Substitutions in a nanobody against a bacterial PqqD family protein

The target is a bacterial PqqD family protein, or possibly one domain of it: MKEIVLSDGRKAVIKEGKGRDLFWAFENATTQNEIIKMLVIRLVEIEGKPITEDELEDLPISDTINLLNEVGRLISPLSVQRPSSQ

The starting nanobody, numbered sequentially along the chain, is: QVQLQESGGGLVQAGGSLRLSCAASGTDISLLRMGWYRQAPGKQREWVAGIRSTGSTKYADFVKGRFTISRDNAKNTVFLQMNSLKPEDTAVYYCNRGRPGDGEGVGPWGKGTQVTVSS

Co-folded model of the target and the binder:
């Protein structure tokens, strides 16, 4: 479980999730970006409530990217790493 | 798994009304953007109406105020109230997640529910 602070000061909590959450995301997405977006909907809570698809789309771009990156690392942690960031 | 089951179709006279239901399982659809789509024989599937997680709704131009999309979060169900039905509304109706105006949706598709409007 990981916490990040959104640009407006709200806390987002990223749950660890299970394989079933990943497979659900695969079944409900048509592109690579949609896979991670669907997984964000499964794993992320803002102020104790599951994030909605519309809320994720309405966040400031920097917040959306941050959430997508954090959740995306759960899928391919080695493939998203850069030597300078590790 | 997300599963969608459409119901409520039938045969109705022109000018009549039907209420379609889309019962979901495997997820909380209140978090998602949902829509109704339709496909007549030999035609492409087309988007009919959509509802955002916020409750905001949109409709295809051909609806012209005759249909109303809604949801009941307690039943995990999306509805389409269809009034003033016309023969050209005859089609199989499907629910799915998707963008307004995008006839493809995200899939998988259910069996749909047949709506037949006689003149």
């Amino acid at each position: 479980m990981k916490e990040i602070v959104l640009s407006d000061g709200r806390k987002a909590v990223i749950k660890e999730g299970k394989g079933r959450d990943l497979f659900w995301a695969f079944e409900n997405a048509t592109t690579q970006n949609e896979i991670i977006k669907m997984l964000v909907i499964r794993l992320v809570e803002i102020e104790g409530k599951p994030i909605t698809e519309d809320e994720l789309e309405d966040l400031p771009i920097s917040d959306t990217i941050n959430l997508l990156n954090e959740v995306g690392r759960l899928i391919s942690p080695l493939s998203v790493q850069r030597p300078s960031s590790q | 798994q997300v599963q969608l089951q459409e119901s409520g179709g039938g045969l109705v006279q022109a000018g009549g009304s039907l209420r379609l239901s889309c019962a979901a399982s495997g997820t909380d659809i209140s978090l998602l953007r949902m829509g109704w789509y339709r496909q007549a024989p030999g035609k492409q599937r087309e988007w009919v109406a959509g509802i955002r997680s916020t409750g905001s709704t949109k409709y295809a131009d051909f609806v012209k105020g005759r249909f109303t999309i809604s949801r009941d979060n307690a039943k995990n169900t999306v509805f389409l109230q269809m009034n003033s039905l016309k023969p050209e509304d005859t089609a199989v109706y499907y629910c799915n997640r998707g963008r307004p105006g995008d006839g493809e949706g995200v899939g998988p598709w259910g069996k749909g529910t047949q709506v037949t409007v006689s003149s």

All structures and changes in binding described here are computational predictions, not experimental observations.

The first design makes the substitution D28I in CDR1. All told, this variant is predicted to bind much more strongly than the starting nanobody. The aspartate has no lasting contact with the target, whereas the isoleucine packs against the target's W24. The gain plausibly comes from giving that exposed indole ring a nonpolar partner in place of a charged group that prefers water. I28 is carried forward.

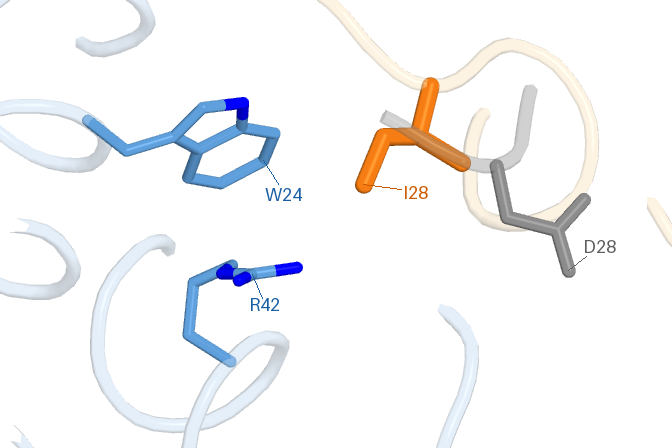
D28I is shown near the target's W24 and R42, with the old side chain in gray, the new one in orange and the target's residues in blue. Throughout, dashed lines are the polar contacts of just the one model drawn; only those that persist from model to model count as bonds in the text.

The next design combines S53R in CDR2 with R99K in CDR3. It seems from the modelling that this variant binds far less strongly than the best design so far. The binder's S53 packs against the target's T52 and hydrogen bonds to T52 and D54, while the binder's R99 has no steady partner. The new complex cannot be placed reliably, so its contacts are unknown. Arginine may be too large for the serine's place, but the two substitutions cannot be judged separately.

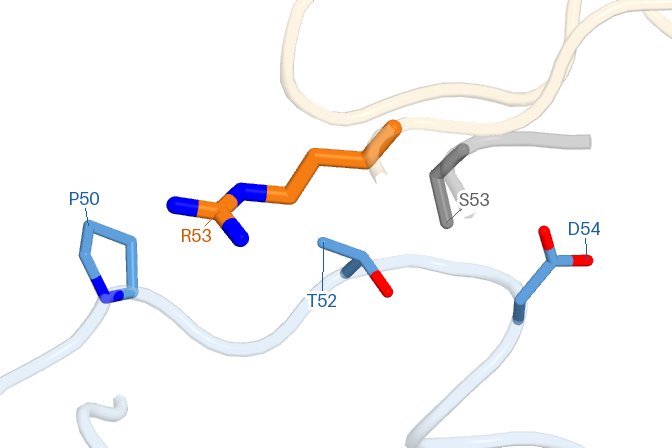
S53R is shown with the target's P50, T52 and D54.

With I28V, predicted binding falls far below that of the best design so far. Valine is only one carbon smaller than isoleucine, yet the packing against the target's W24 disappears and nothing replaces it. Since neither aspartate nor valine holds a contact here, the position appears to need reach as well as nonpolar character.

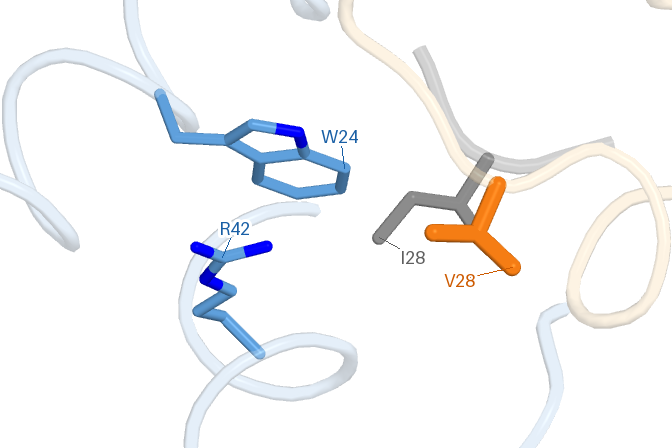
I28V is shown with the target's W24 and R42.

In terms of computed binding, G26E in CDR1 is a step backward from the best design so far. The glycine's backbone hydrogen bonds to the target's N28, whereas the glutamate hydrogen bonds to the target's W24 and forms a salt bridge with its R42. The neighbors rearrange too. The binder's V2 and I28 gain contacts, but its T27 loses a hydrogen bond to the target's N28 and its L32 comes off the target's E53. Perhaps the loop depends on glycine's backbone freedom, and an attractive new charge pair does not repay the disturbance.

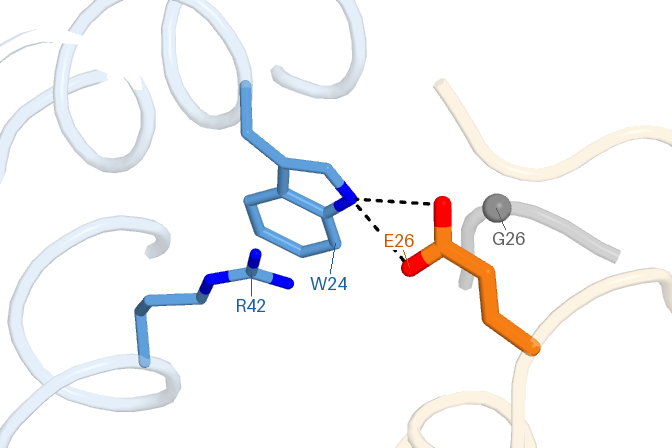
G26E is shown with the target's W24 and R42, with the old binder laid onto the new pose.

For L32F in CDR1 together with P100S in CDR3, the prediction is better binding. The leucine packs only against the target's E53, and the phenylalanine keeps that contact while reaching the target's M38, whose flexible, sulfur-bearing side chain suits an aromatic ring. The proline has no steady contact, and the serine only grazes the target's E57. Elsewhere, the binder's R33 gains packing on the target's D54 but loses a backbone hydrogen bond to E53, and the binder's I28 and R97 lose their packing on the target's W24 and M38, respectively. The ring is the more obvious explanation, though neither substitution is tested alone. Both are carried forward.

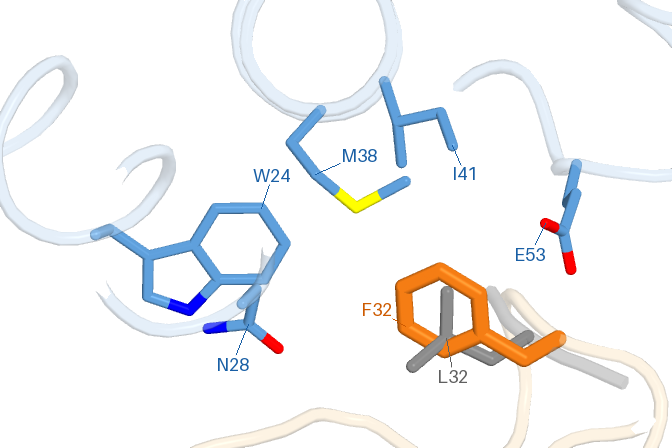
L32F is shown with the target's W24, N28, M38, I41 and E53.

All told, the design with P108T in CDR3 is expected to bind more weakly than the best design so far. The proline makes no steady contact, and the threonine merely brushes the target's T30. The binder's F32 and R97 each pick up a contact, but R97 loses its salt bridge to the target's E34, and the binder's R33 stops packing on the target's E53. The effect looks indirect, as if the rigid proline helps hold CDR3 in shape.

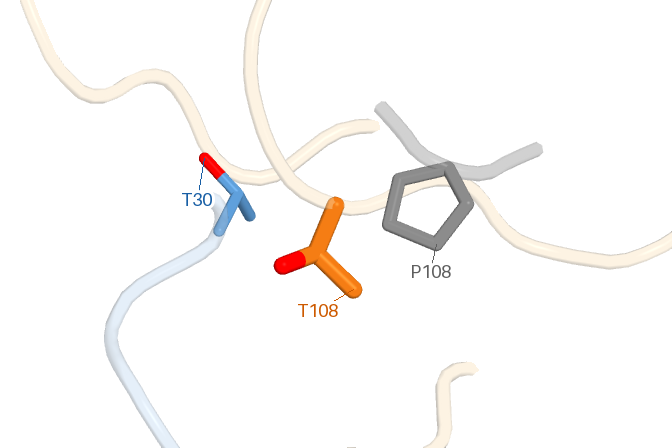
P108T is shown with the target's T30, with the old binder laid onto the new pose.

Another design pairs R52W with S53R in CDR2. It appears in the modelling to bind far less strongly than the best design so far. The binder's R52 normally packs against the target's D54 and forms a salt bridge with it, beside the hydrogen bonds from the binder's S53. No trustworthy pose emerges for the variant. Two bulky replacements may crowd this close approach, although either could be responsible.

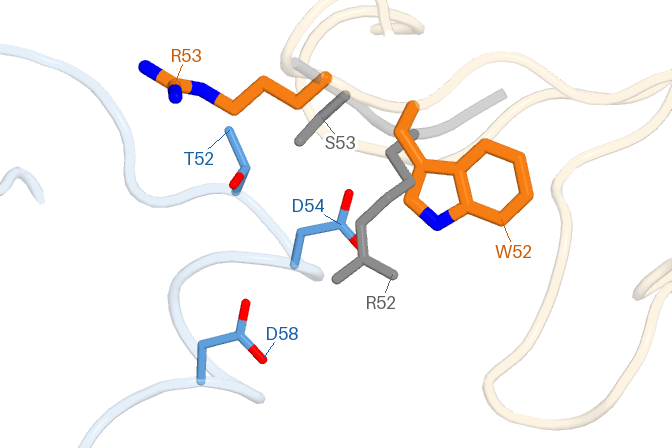
R52W and S53R are shown with the target's T52, D54 and D58.

The predicted binding of the R97K variant, altered in CDR3, falls short of the best design so far. The arginine bridges the target's E34 and E53 and hydrogen bonds to the backbone of the target's N28, despite lying near the target's positive K37. Lysine manages only a hydrogen bond to N28, and new contacts from the binder's F32 and S100 do not make up the difference. The charge is unchanged, so the likely loss is arginine's length and broad guanidinium group, which can serve several partners at once.

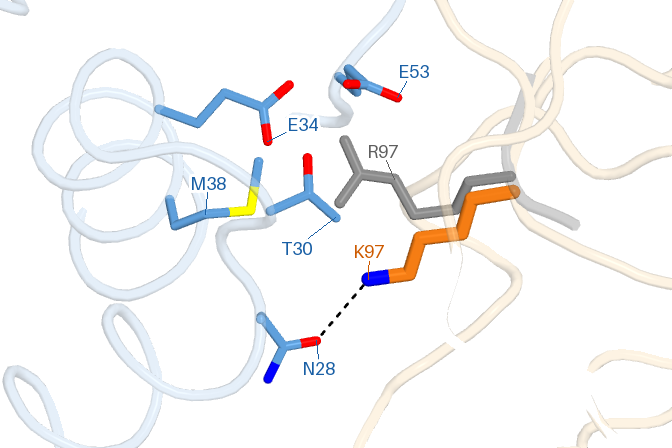
R97K is shown with the target's N28, T30, E34, M38 and E53.

In terms of modelled binding, F32D with S53D is a large step backward from the best design so far. The pair removes the ring that packs on the target's M38 and E53 and the serine that hydrogen bonds to its T52 and D54. The resulting pose is too uncertain to interpret. Repulsion is a reasonable guess, since both new carboxylates would face an acidic stretch of the target, but their separate costs are unknown.

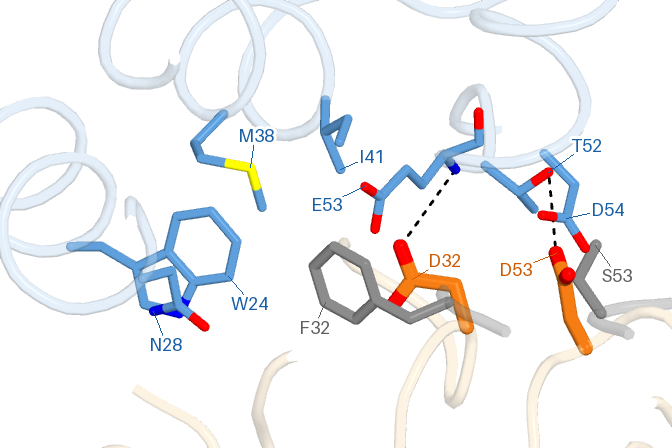
F32D and S53D are shown with the target's W24, N28, M38, I41, T52, E53 and D54.

For R33V in CDR1, the prediction is worse binding. The arginine forms salt bridges with the target's E53, D54 and E57 and packs against the first two. Valine retains only packing on D54. It escapes the arginine's proximity to the target's K37, and the binder's L31 gains packing on the target's W24, but these apparently count for less than charge pairing with the acidic cluster.

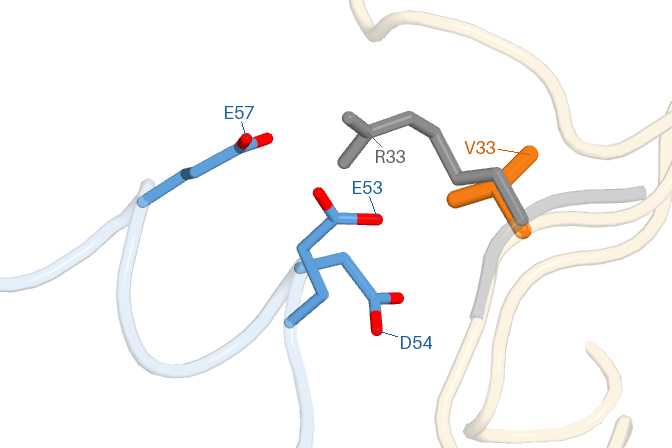
R33V is shown with the target's E53, D54 and E57.

All told, the design combining I28V and R33Y is predicted to bind more weakly than the best design so far. The binder's I28 by now only grazes the target's R42, and valine has no steady contact at all. Tyrosine gives up the arginine's salt bridges for a faint touch on the target's E53 and D54, and the binder's R97 also loses its salt bridge to E53. This fits a need for positive charge at binder position 33, though I28V, unfavorable on its own earlier, may contribute.

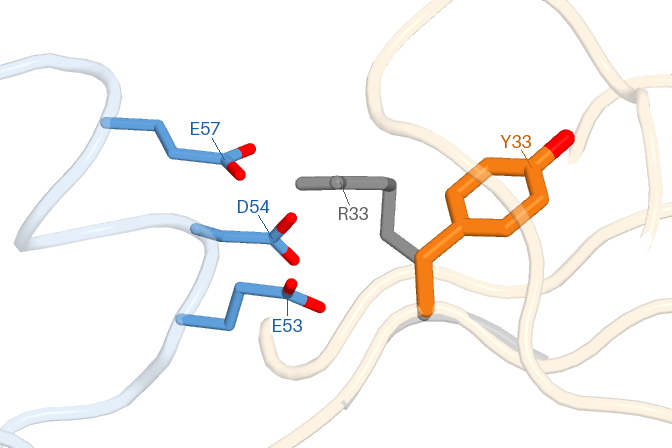
R33Y is shown with the target's E53, D54 and E57.

With V106K in CDR3, the nanobody seems in the modelling to bind more strongly than the best design so far. Valine packs on the target's T30, whereas lysine forms salt bridges with the target's E34 and E53, though it also comes near the target's K37. This is partly a handover: the binder's R97 gives up those same salt bridges, moves away from K37 and adds a hydrogen bond to the target's N28. The benefit may come from dividing the work, with lysine serving the glutamates and arginine the asparagine. K106 is carried forward.

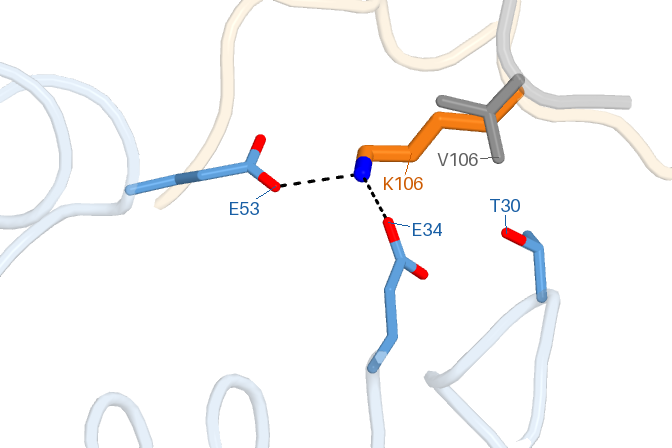
V106K is shown with the target's T30, E34 and E53.

The computed binding of the K106A variant falls below that of the best design so far. Alanine cannot pair with the target's E34 and E53 and makes only a glancing contact with its T30. The binder's R97 also loses its added hydrogen bond to the target's N28, and the binder's R52 loses a salt bridge to the target's D58. Taken with valine, this suggests that lysine helps through its reach and charge.

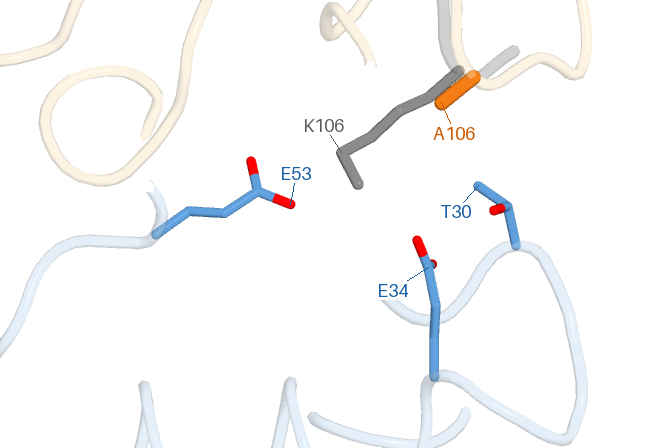
K106A is shown with the target's T30, E34 and E53.

In terms of predicted binding, R52K in CDR2 is neither a gain nor a loss relative to the best design so far. The arginine packs on the target's D54 and forms salt bridges with D54 and D58, while the lysine keeps only the packing. Those particular salt bridges therefore seem dispensable, at least when a long, positive side chain remains. The arginine stays.

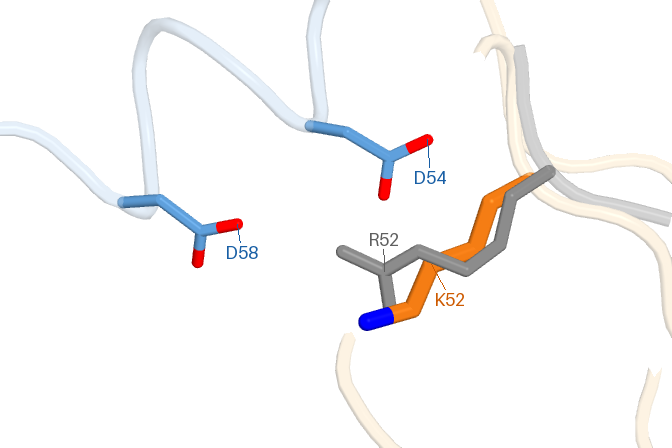
R52K is shown with the target's D54 and D58.

For R52G, the prediction is far worse binding. Glycine loses both the salt bridges and the packing, scarcely touching the target's D54, and the binder's R33 loses its salt bridge to the target's E53. Given that lysine is tolerated, the cost probably lies in the missing packing, the missing charge near an acidic surface, or a looser loop.

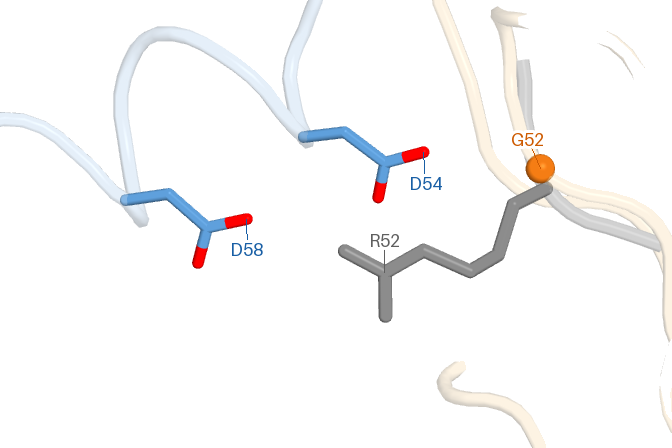
R52G is shown with the target's D54 and D58.

All told, the design with S53K and K106H is expected to bind far more weakly than the best design so far. The serine it replaces packs on the target's T52 and makes a backbone hydrogen bond to D54, and the lysine it replaces bridges the target's E34 and E53. The variant has no dependable pose. Histidine is shorter than lysine and mostly neutral, and lysine may crowd the serine's site, but the blame cannot be assigned to either.

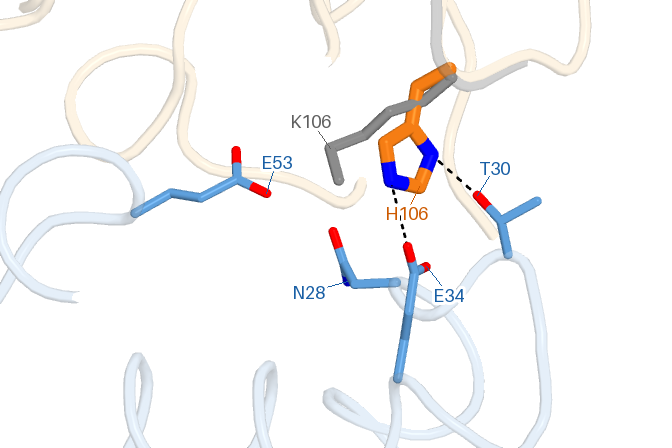
K106H is shown with the target's N28, T30, E34 and E53.

The best design overall carries D28I, L32F, P100S and V106K, has a confidently modelled interface, and is predicted to bind far better than the starting nanobody: QVQLQESGGGLVQAGGSLRLSCAASGTIISLFRMGWYRQAPGKQREWVAGIRSTGSTKYADFVKGRFTISRDNAKNTVFLQMNSLKPEDTAVYYCNRGRSGDGEGKGPWGKGTQVTVSS

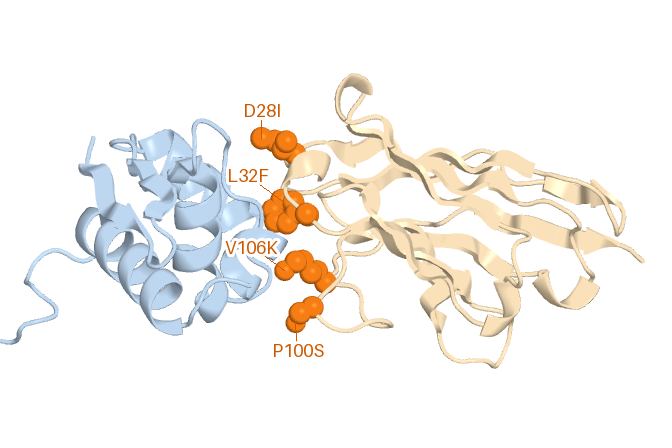
The whole final complex is shown with the target in pale blue, the binder in pale orange and the side chains that differ from the start as orange spheres.

Against this target, the predictions favor long, positive side chains facing its acidic residues. On the binder, that means arginine at 33 for the target's E53, D54 and E57, lysine at 106 for its E34 and E53, and arginine or lysine at 52 against its D54. Arginine is preferred at binder position 97, where it ends up hydrogen bonding to the target's N28 alongside the binder's G26 and T27.

The predictions also favor nonpolar cover for the target's W24, M38 and I41. The binder's F32, introduced together with S100, packs on the first two, and its L31 packs on the third while pairing backbone to backbone with the target's E53. Isoleucine is favored over aspartate or valine at binder position 28, although its own contact with W24 does not persist.

Short or uncharged replacements at binder positions 33, 52 and 106 are disfavored, as are glutamate for G26 and threonine for P108. The binder's small S53, against the target's T52 and D54, is best left alone: every design that gives it a charged side chain is predicted to bind far worse, though each also carries a second substitution.